# Mutation trials on a minibinder against a Verrucomicrobiota response regulator

Target, a response regulator or possibly one domain of it: MNKRKILVIDDEEGFTRLVKLNLEKTGRFEVKAENDALRCLQTARDFQPDLILLDIVMPGKDGGEVLAELQQDLALKDVPVIFLTATVTLKGVEAQGGFIRDMPFLAKPVDPKTLVRRIEEELEHSGR

Starting binder, 63 residues: PPLTWHERRQRFYRNIREAGAIRRALKRAGELGEEEVEAIFEGMIDDILAEYARLAEEAEAAQ

In silico complex, binder last:
């Protein structure tokens, strides 16, 4: 079975390195990290990911801008995206019970088991 | 009828793109400090998450 390709886009090098290590350790994923929002589209074209983890707040371009660029590309527009955030009140939403179960959004820091589960669920729903 | 999984996802993505565009416009205008712009952006994200959660609950309740 071929490993699923995950692109993580986040300007925080320590975070992307940790995500890569945690996901690759499962043996089920090949992970590429991109720390420069201005290079995201080219990196995604070169890597051809099955799923993108995308930080919302980054220097240069925010995650909404990156998403818009990805969605204009015919090869990338259908690649599922899970957003990452350190700052929103997502903790409060999660604490209210499972209405966030399939939300394409995860709070940082993210538990590795939760991250793997959400990636696999998103890939399944997107048909990849 | 409730929105499908795919329709909810597309609506969520559209809303995130629009929030980003608003954030950029606020930065270009230069009338607010960076902290104020980020607080507005965070509020927009919270609203988007709340809407998505509500739509997802409606879809589950309809099954």

The site had a hydrophobic centre, formed by target strand residues V81, F83 and F105 with loop residues M103 and P104. Around it lay the target's acidic D62, E65, D102 and E122. Binder helix 1 placed F12, Y13 and I16 on the centre and paired arginines with the acids. Binder helix 2 ran from target I56 and T87 to M103 and P104. All structures and binding outcomes here were predicted by computation, and none was measured.

Each trial began from the parent sequence, meaning the best design up to that point.

## Trial 1: G20→K

G20→K was inferior by the score and was dropped. The helix 1 glycine had only grazed target D62. Lysine packed against target I56 and V57, hydrogen-bonded to that loop's backbone and formed a salt bridge with target E65. Meanwhile, binder R24 lost its packing with target E65, as did binder F41 with target I56. The lysine may have competed with its neighbours for the same surface.

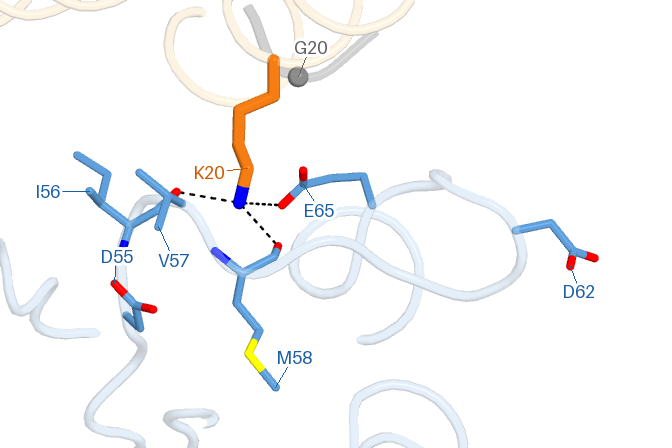
G20→K, with the old residue in gray, the new one in orange and target residues including I56, V57, M58 and E65 in blue. These views use one predicted model apiece and draw its polar contacts as dashes; some don't hold up in repeat predictions, and the text doesn't count them.

## Trial 2: R9→Y

R9→Y was predicted to be strongly deleterious, so arginine stayed. From helix 1, it had formed a salt bridge with target E122, hydrogen-bonded to the D102 backbone and rested on P104. The mutant could not be placed reliably on the target, leaving no tyrosine contacts to explain the result.

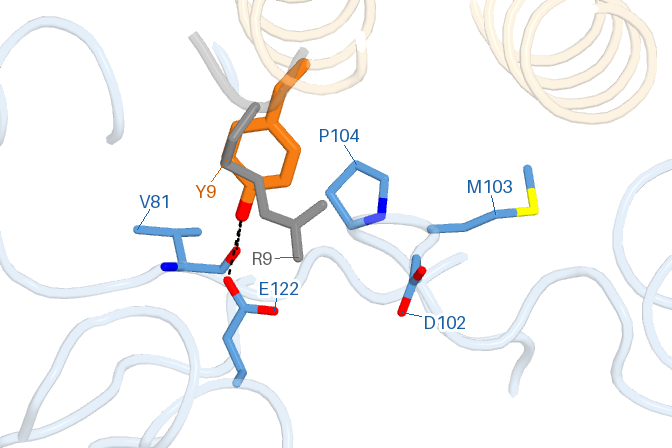
R9→Y with target D102, M103, P104 and E122.

## Trial 3: Q10→K and R23→A

Together, Q10→K and R23→A were predicted to be neutral, and neither was kept. Binder Q10 had only brushed target Q71, and lysine found no stable partner. Alanine removed the salt bridge from binder R23 to target D62, suggesting that this helix 1 contact was dispensable.

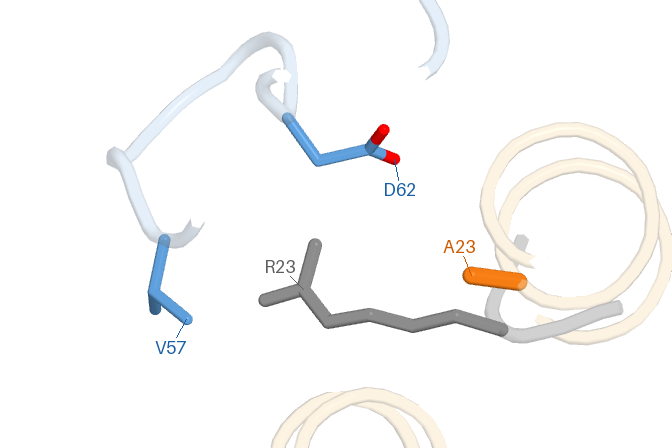
R23→A beside target V57 and D62.

## Trial 4: F12→Y

By the score, F12→Y was inferior to the parent sequence. The helix 1 phenylalanine had lain against target F83, P104 and F105, whereas tyrosine lost F105. A hydroxyl is costly to bury without a hydrogen-bond partner, which probably made it a poor match for this nonpolar patch.

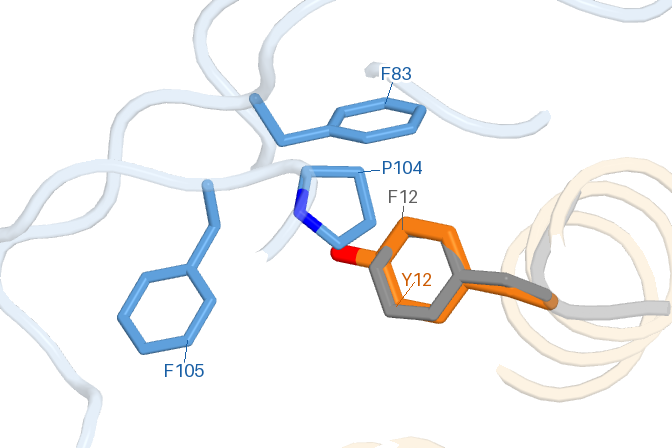
F12→Y among target F83, P104 and F105.

## Trial 5: A53→K

A53→K left the score about level and was not adopted. The helix 2 alanine had scarcely reached target M103, while lysine extended to target V93 and I100. That added packing brought no evident advantage.

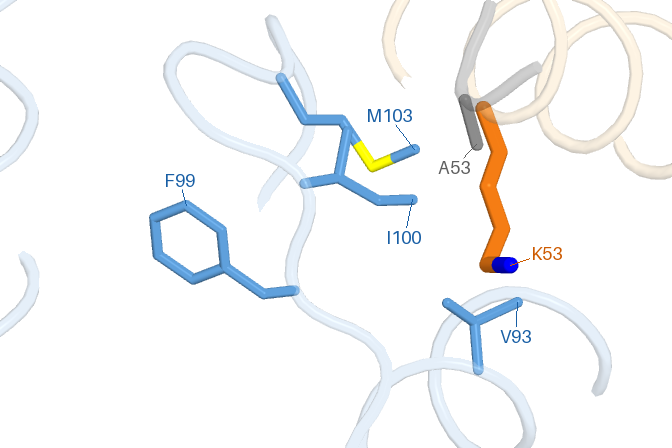
A53→K near target V93, I100 and M103.

## Trial 6: E42→L

The prediction for E42→L was neutral, and the parent sequence stood. Glutamate on helix 2 had packed against target T87, while leucine made only glancing contact with target V57. Making this position hydrophobic was apparently not enough to help.

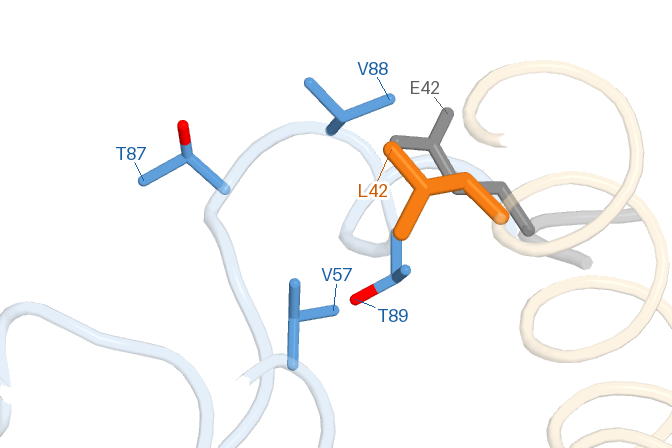
E42→L with target V57, T87, V88 and T89.

## Trial 7: E42→W and L49→I

The combination of E42→W and L49→I was superior by the score and became the parent sequence. Tryptophan kept the contact with target T87 and added I56, V57 and T85. Further along helix 2, isoleucine retained target F105 but exchanged V88 and M103 for G92. The broad indole plausibly covered surface that glutamate and leucine could not span, although this trial did not separate the two mutations.

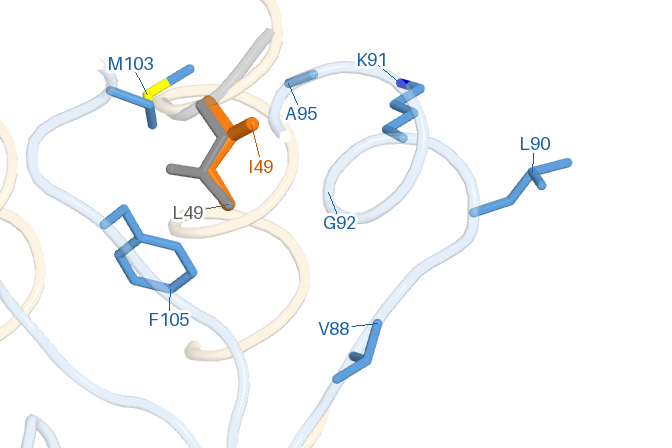
L49→I near target V88, G92, M103 and F105.

## Trial 8: Y13→W

Y13→W came out far inferior by the score and was discarded. The helix 1 tyrosine had packed against target L67, V81 and F83 and hydrogen-bonded to the V81 backbone. Tryptophan lost both interactions with V81, and helix 2 lost contact with target T85 and I100. The position seemed to suit a smaller ring tipped with a hydroxyl.

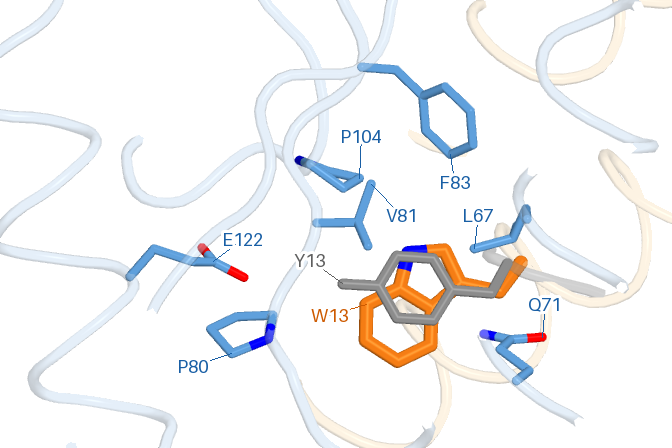
Y13→W with target L67, Q71, V81 and F83.

## Trial 9: R17→I

R17→I was predicted to be beneficial and was carried forward. Like arginine, isoleucine packed from helix 1 against target helix residues L67 and A68. The arginine's hydrogen bond to target Q71 disappeared, but binder Q10 supplied one instead. A compact nonpolar side chain may have covered this patch at less cost in flexibility and desolvation.

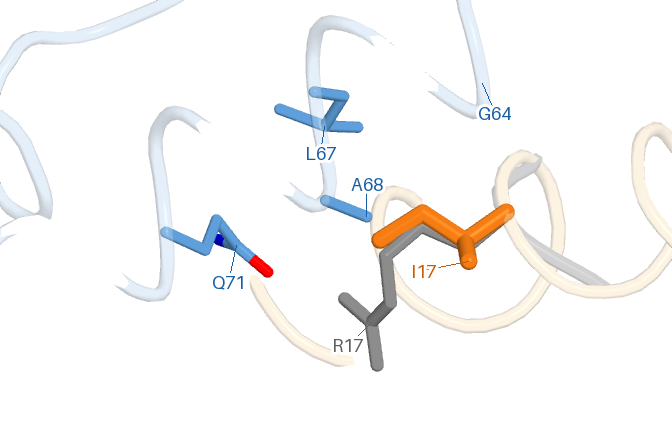
R17→I facing target G64, L67, A68 and Q71.

## Trial 10: Y52→A and A53→T

Pairing Y52→A with A53→T was predicted to be deleterious, and both were dropped. The helix 2 tyrosine had covered target I100, D102, M103 and P104 and hydrogen-bonded to D102. Alanine hardly reached the target. At binder position 53, contact shifted from target I100 to M103, and binder R9 also lost its hydrogen bond to target D102. Removing the ring was the likelier cause, though it was not tested alone.

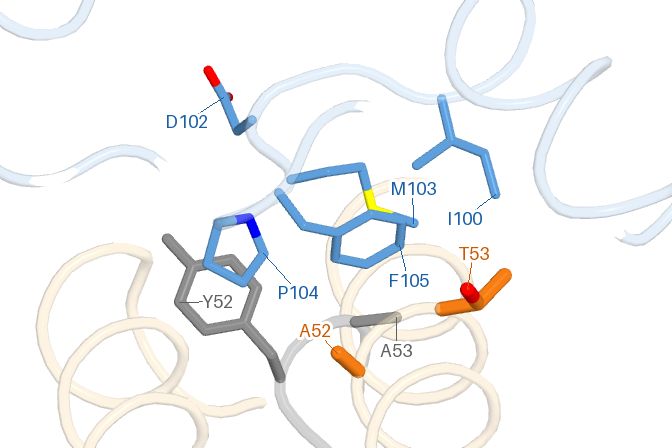
Y52→A and A53→T alongside target I100, D102, M103 and P104.

## Trial 11: W5→R and I49→L

W5→R with I49→L scored on a par with the parent sequence, which was retained. Tryptophan, early in helix 1, had rested on target H125 and S126. Arginine kept H125 and formed salt bridges with target D102 and E122. Leucine preserved contact with target M103 and F105 while trading G92 for K91. Either both mutations were tolerated or their effects cancelled.

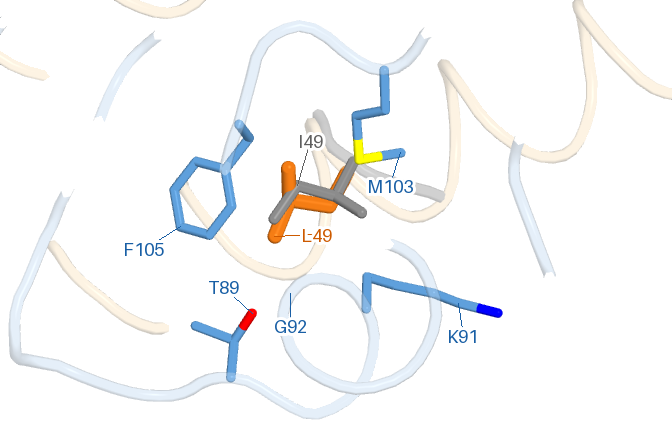
I49→L with target K91, G92, M103 and F105.

## Trial 12: A56→V

A56→V was neutral in the prediction and was set aside. This helix 2 position lay at the edge of the interface, where alanine skimmed target I100 and D102 and valine only skimmed R101. Binder D46 lost its hydrogen bond and packing with target T89 at no apparent cost.

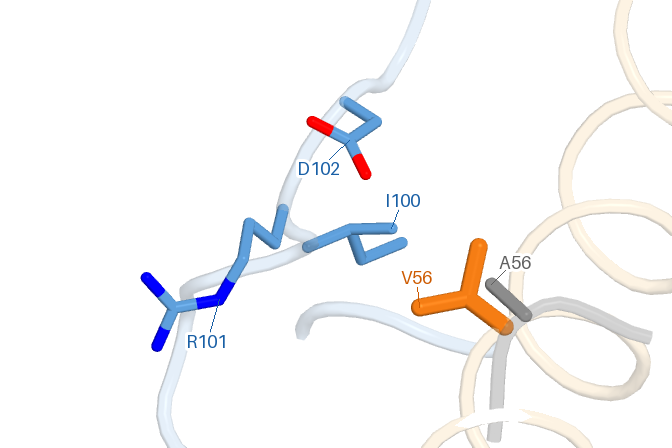
A56→V near target I100, R101 and D102.

## Trial 13: G20→M

The score hardly moved with G20→M, so glycine remained. Where glycine had offered almost nothing, methionine lay against target I56, D62 and G64. However, binder F41 lost target V57, and binder W42 lost target I56. As with lysine, a long side chain seemed to gain contacts at the expense of others.

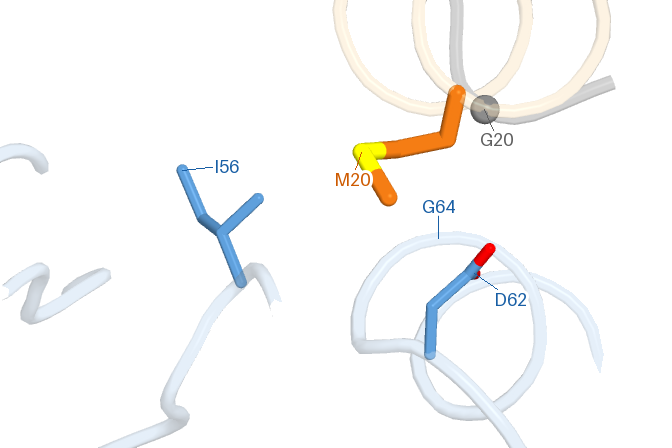
G20→M beside target I56, D62 and G64.

## Trial 14: I17→M

I17→M was predicted to be neutral and was not kept. Methionine retained the isoleucine's contacts with target L67 and A68 and also reached G64. This face of the target helix appeared to accept more than one nonpolar shape.

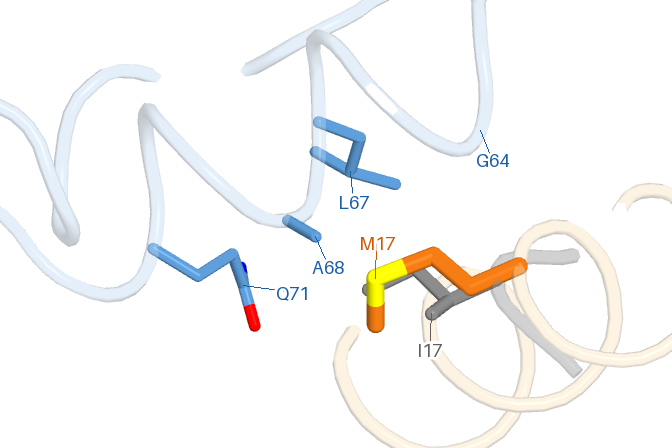
I17→M with target G64, L67, A68 and Q71.

## Trial 15: W5→R and I16→W

Combining W5→R and I16→W gave a design that was far inferior by the score, and it was rejected. Arginine again gave up target S126 and paired with D102 and E122. At binder position 16, tryptophan kept target F83 and added I56, while binder F12 lost target F105. Since W5→R had been tolerated in trial 11, crowding of the centre by the new tryptophan was the more plausible cause, but it was not isolated.

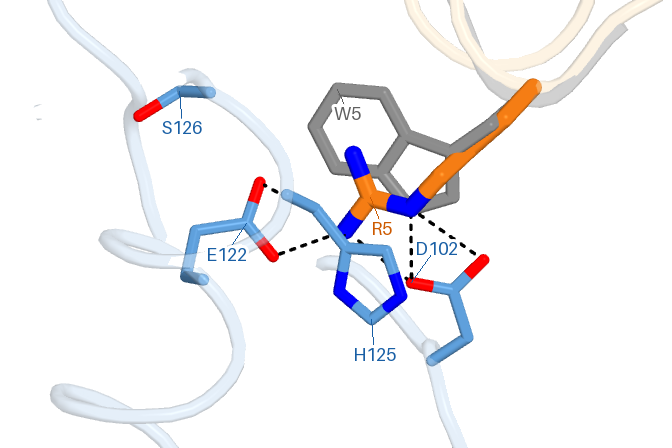
W5→R near target D102, E122, H125 and S126.

## Trial 16: I17→L and D46→G

I17→L plus D46→G was predicted to be strongly deleterious, leaving the parent sequence in place. Leucine touched target G64, L67 and A68, just as the tolerated methionine had. Glycine removed the aspartate's hydrogen bond and packing with target T89, but those had been lost harmlessly in trial 12. The contacts therefore did not explain the drop. Glycine may have destabilized helix 2, though a role for leucine could not be excluded.

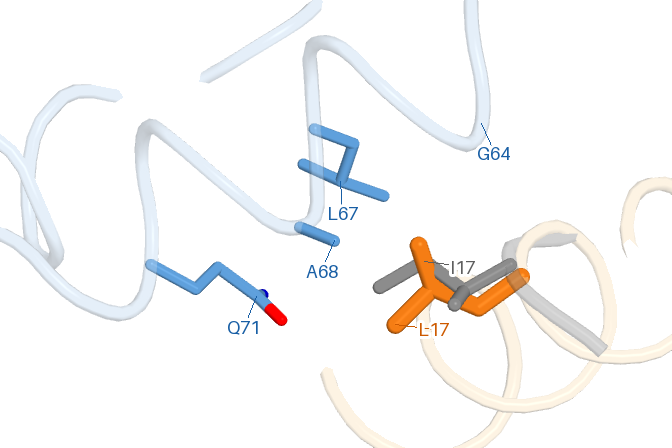
I17→L facing target G64, L67, A68 and Q71.

## Trial 17: R23→L and W42→M

R23→L with W42→M was inferior by the score, and neither was adopted. Contact from binder position 23 moved from target V57 to the charged D62, an unfavorable partner for leucine. Methionine kept target T87 but lost the tryptophan's reach to I56, V57 and T85. This was consistent with a benefit from the large ring, although either mutation could have contributed.

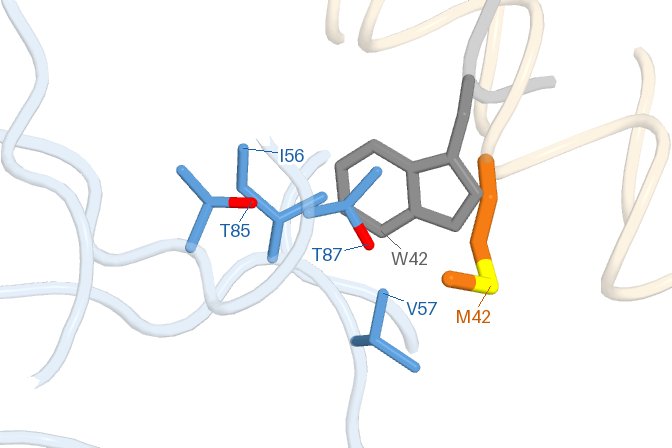
W42→M with target I56, V57, T85 and T87.

## Trial 18: R9→Y and A53→L

The pair R9→Y and A53→L was predicted to be neutral and was not carried forward. Tyrosine replaced the salt bridge to target E122 with a hydrogen bond, bonded to the M103 backbone and packed along D102 to P104. Leucine reached target V93 and F105, where alanine had touched I100. R9→Y alone had fared far worse in trial 2, so the leucine or the mutations adopted since then may have compensated.

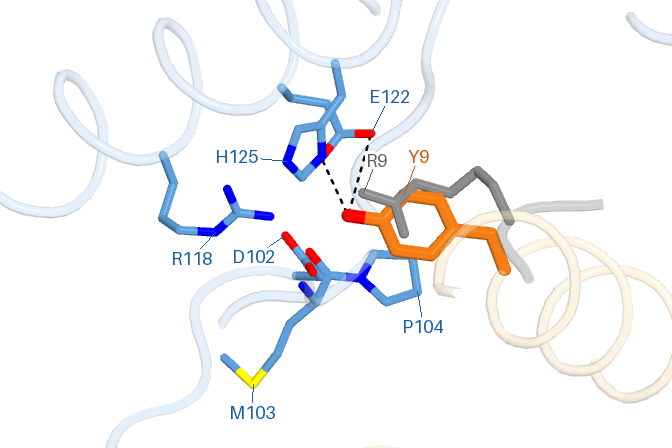
R9→Y among target D102, M103, P104 and E122.

## Trial 19: G20→A

G20→A was superior by the score and was adopted. Alanine only grazed target D62 and G64, much as glycine had grazed D62. Binder Y13 lost target F83 and binder F41 lost target V57, so the contacts did not account for the gain. Alanine may have steadied helix 1 while avoiding the bulk of lysine or methionine.

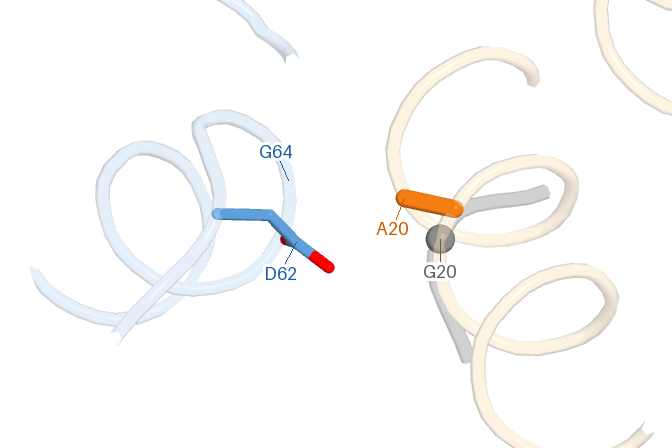
G20→A beside target D62 and G64.

## The final design

The best design came from trial 19 and carried R17→I, G20→A, E42→W and L49→I. It was far superior to the starting binder by the score, and its interface was predicted with confidence.

Final binder: PPLTWHERRQRFYRNIIEAAAIRRALKRAGELGEEEVEAIFWGMIDDIIAEYARLAEEAEAAQ

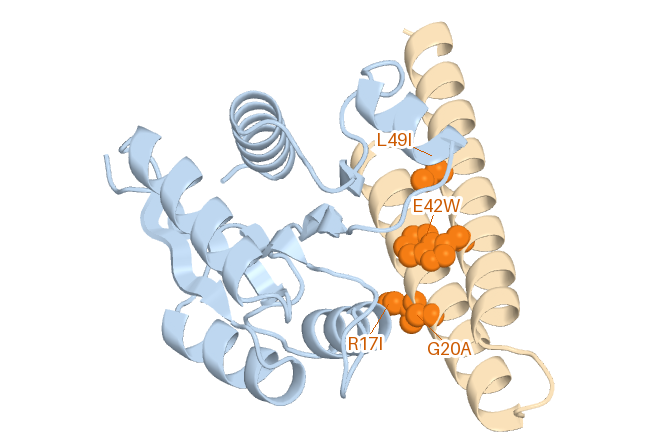
The final complex, with the target in pale blue, the binder in pale orange and the side chains that differ from the start as orange spheres.

## What this target wants from a binder

The predictions favored a closely fitted hydrophobic centre. Binder F12 lay on target F83, P104 and F105, with binder I16 also on F83, and binder Y13 both packed and hydrogen-bonded at target V81. Further along helix 1, they favored isoleucine or methionine at position 17, against target L67 and A68, and a small alanine at position 20. Binder R9 and R24 supplied positive charge for the surrounding acids, though the need for R9 depended on the rest of the sequence.

On helix 2, the favored designs had a broad aromatic at position 42, near target T85 and T87, and an aliphatic residue at position 49, on target M103 and F105. They also kept binder Y52 across the target's I100 to P104 loop. Support for these three came from paired mutations, so their individual contributions remained uncertain.

The predictions disfavored tyrosine at binder position 12, tryptophan at 13 and lysine at 20. Paired mutations also cautioned against tryptophan at 16, glycine at 46 and alanine at 52. Larger side chains at binder positions 53 and 56 brought no predicted gain, and extra contacts alone were a poor guide to improvement.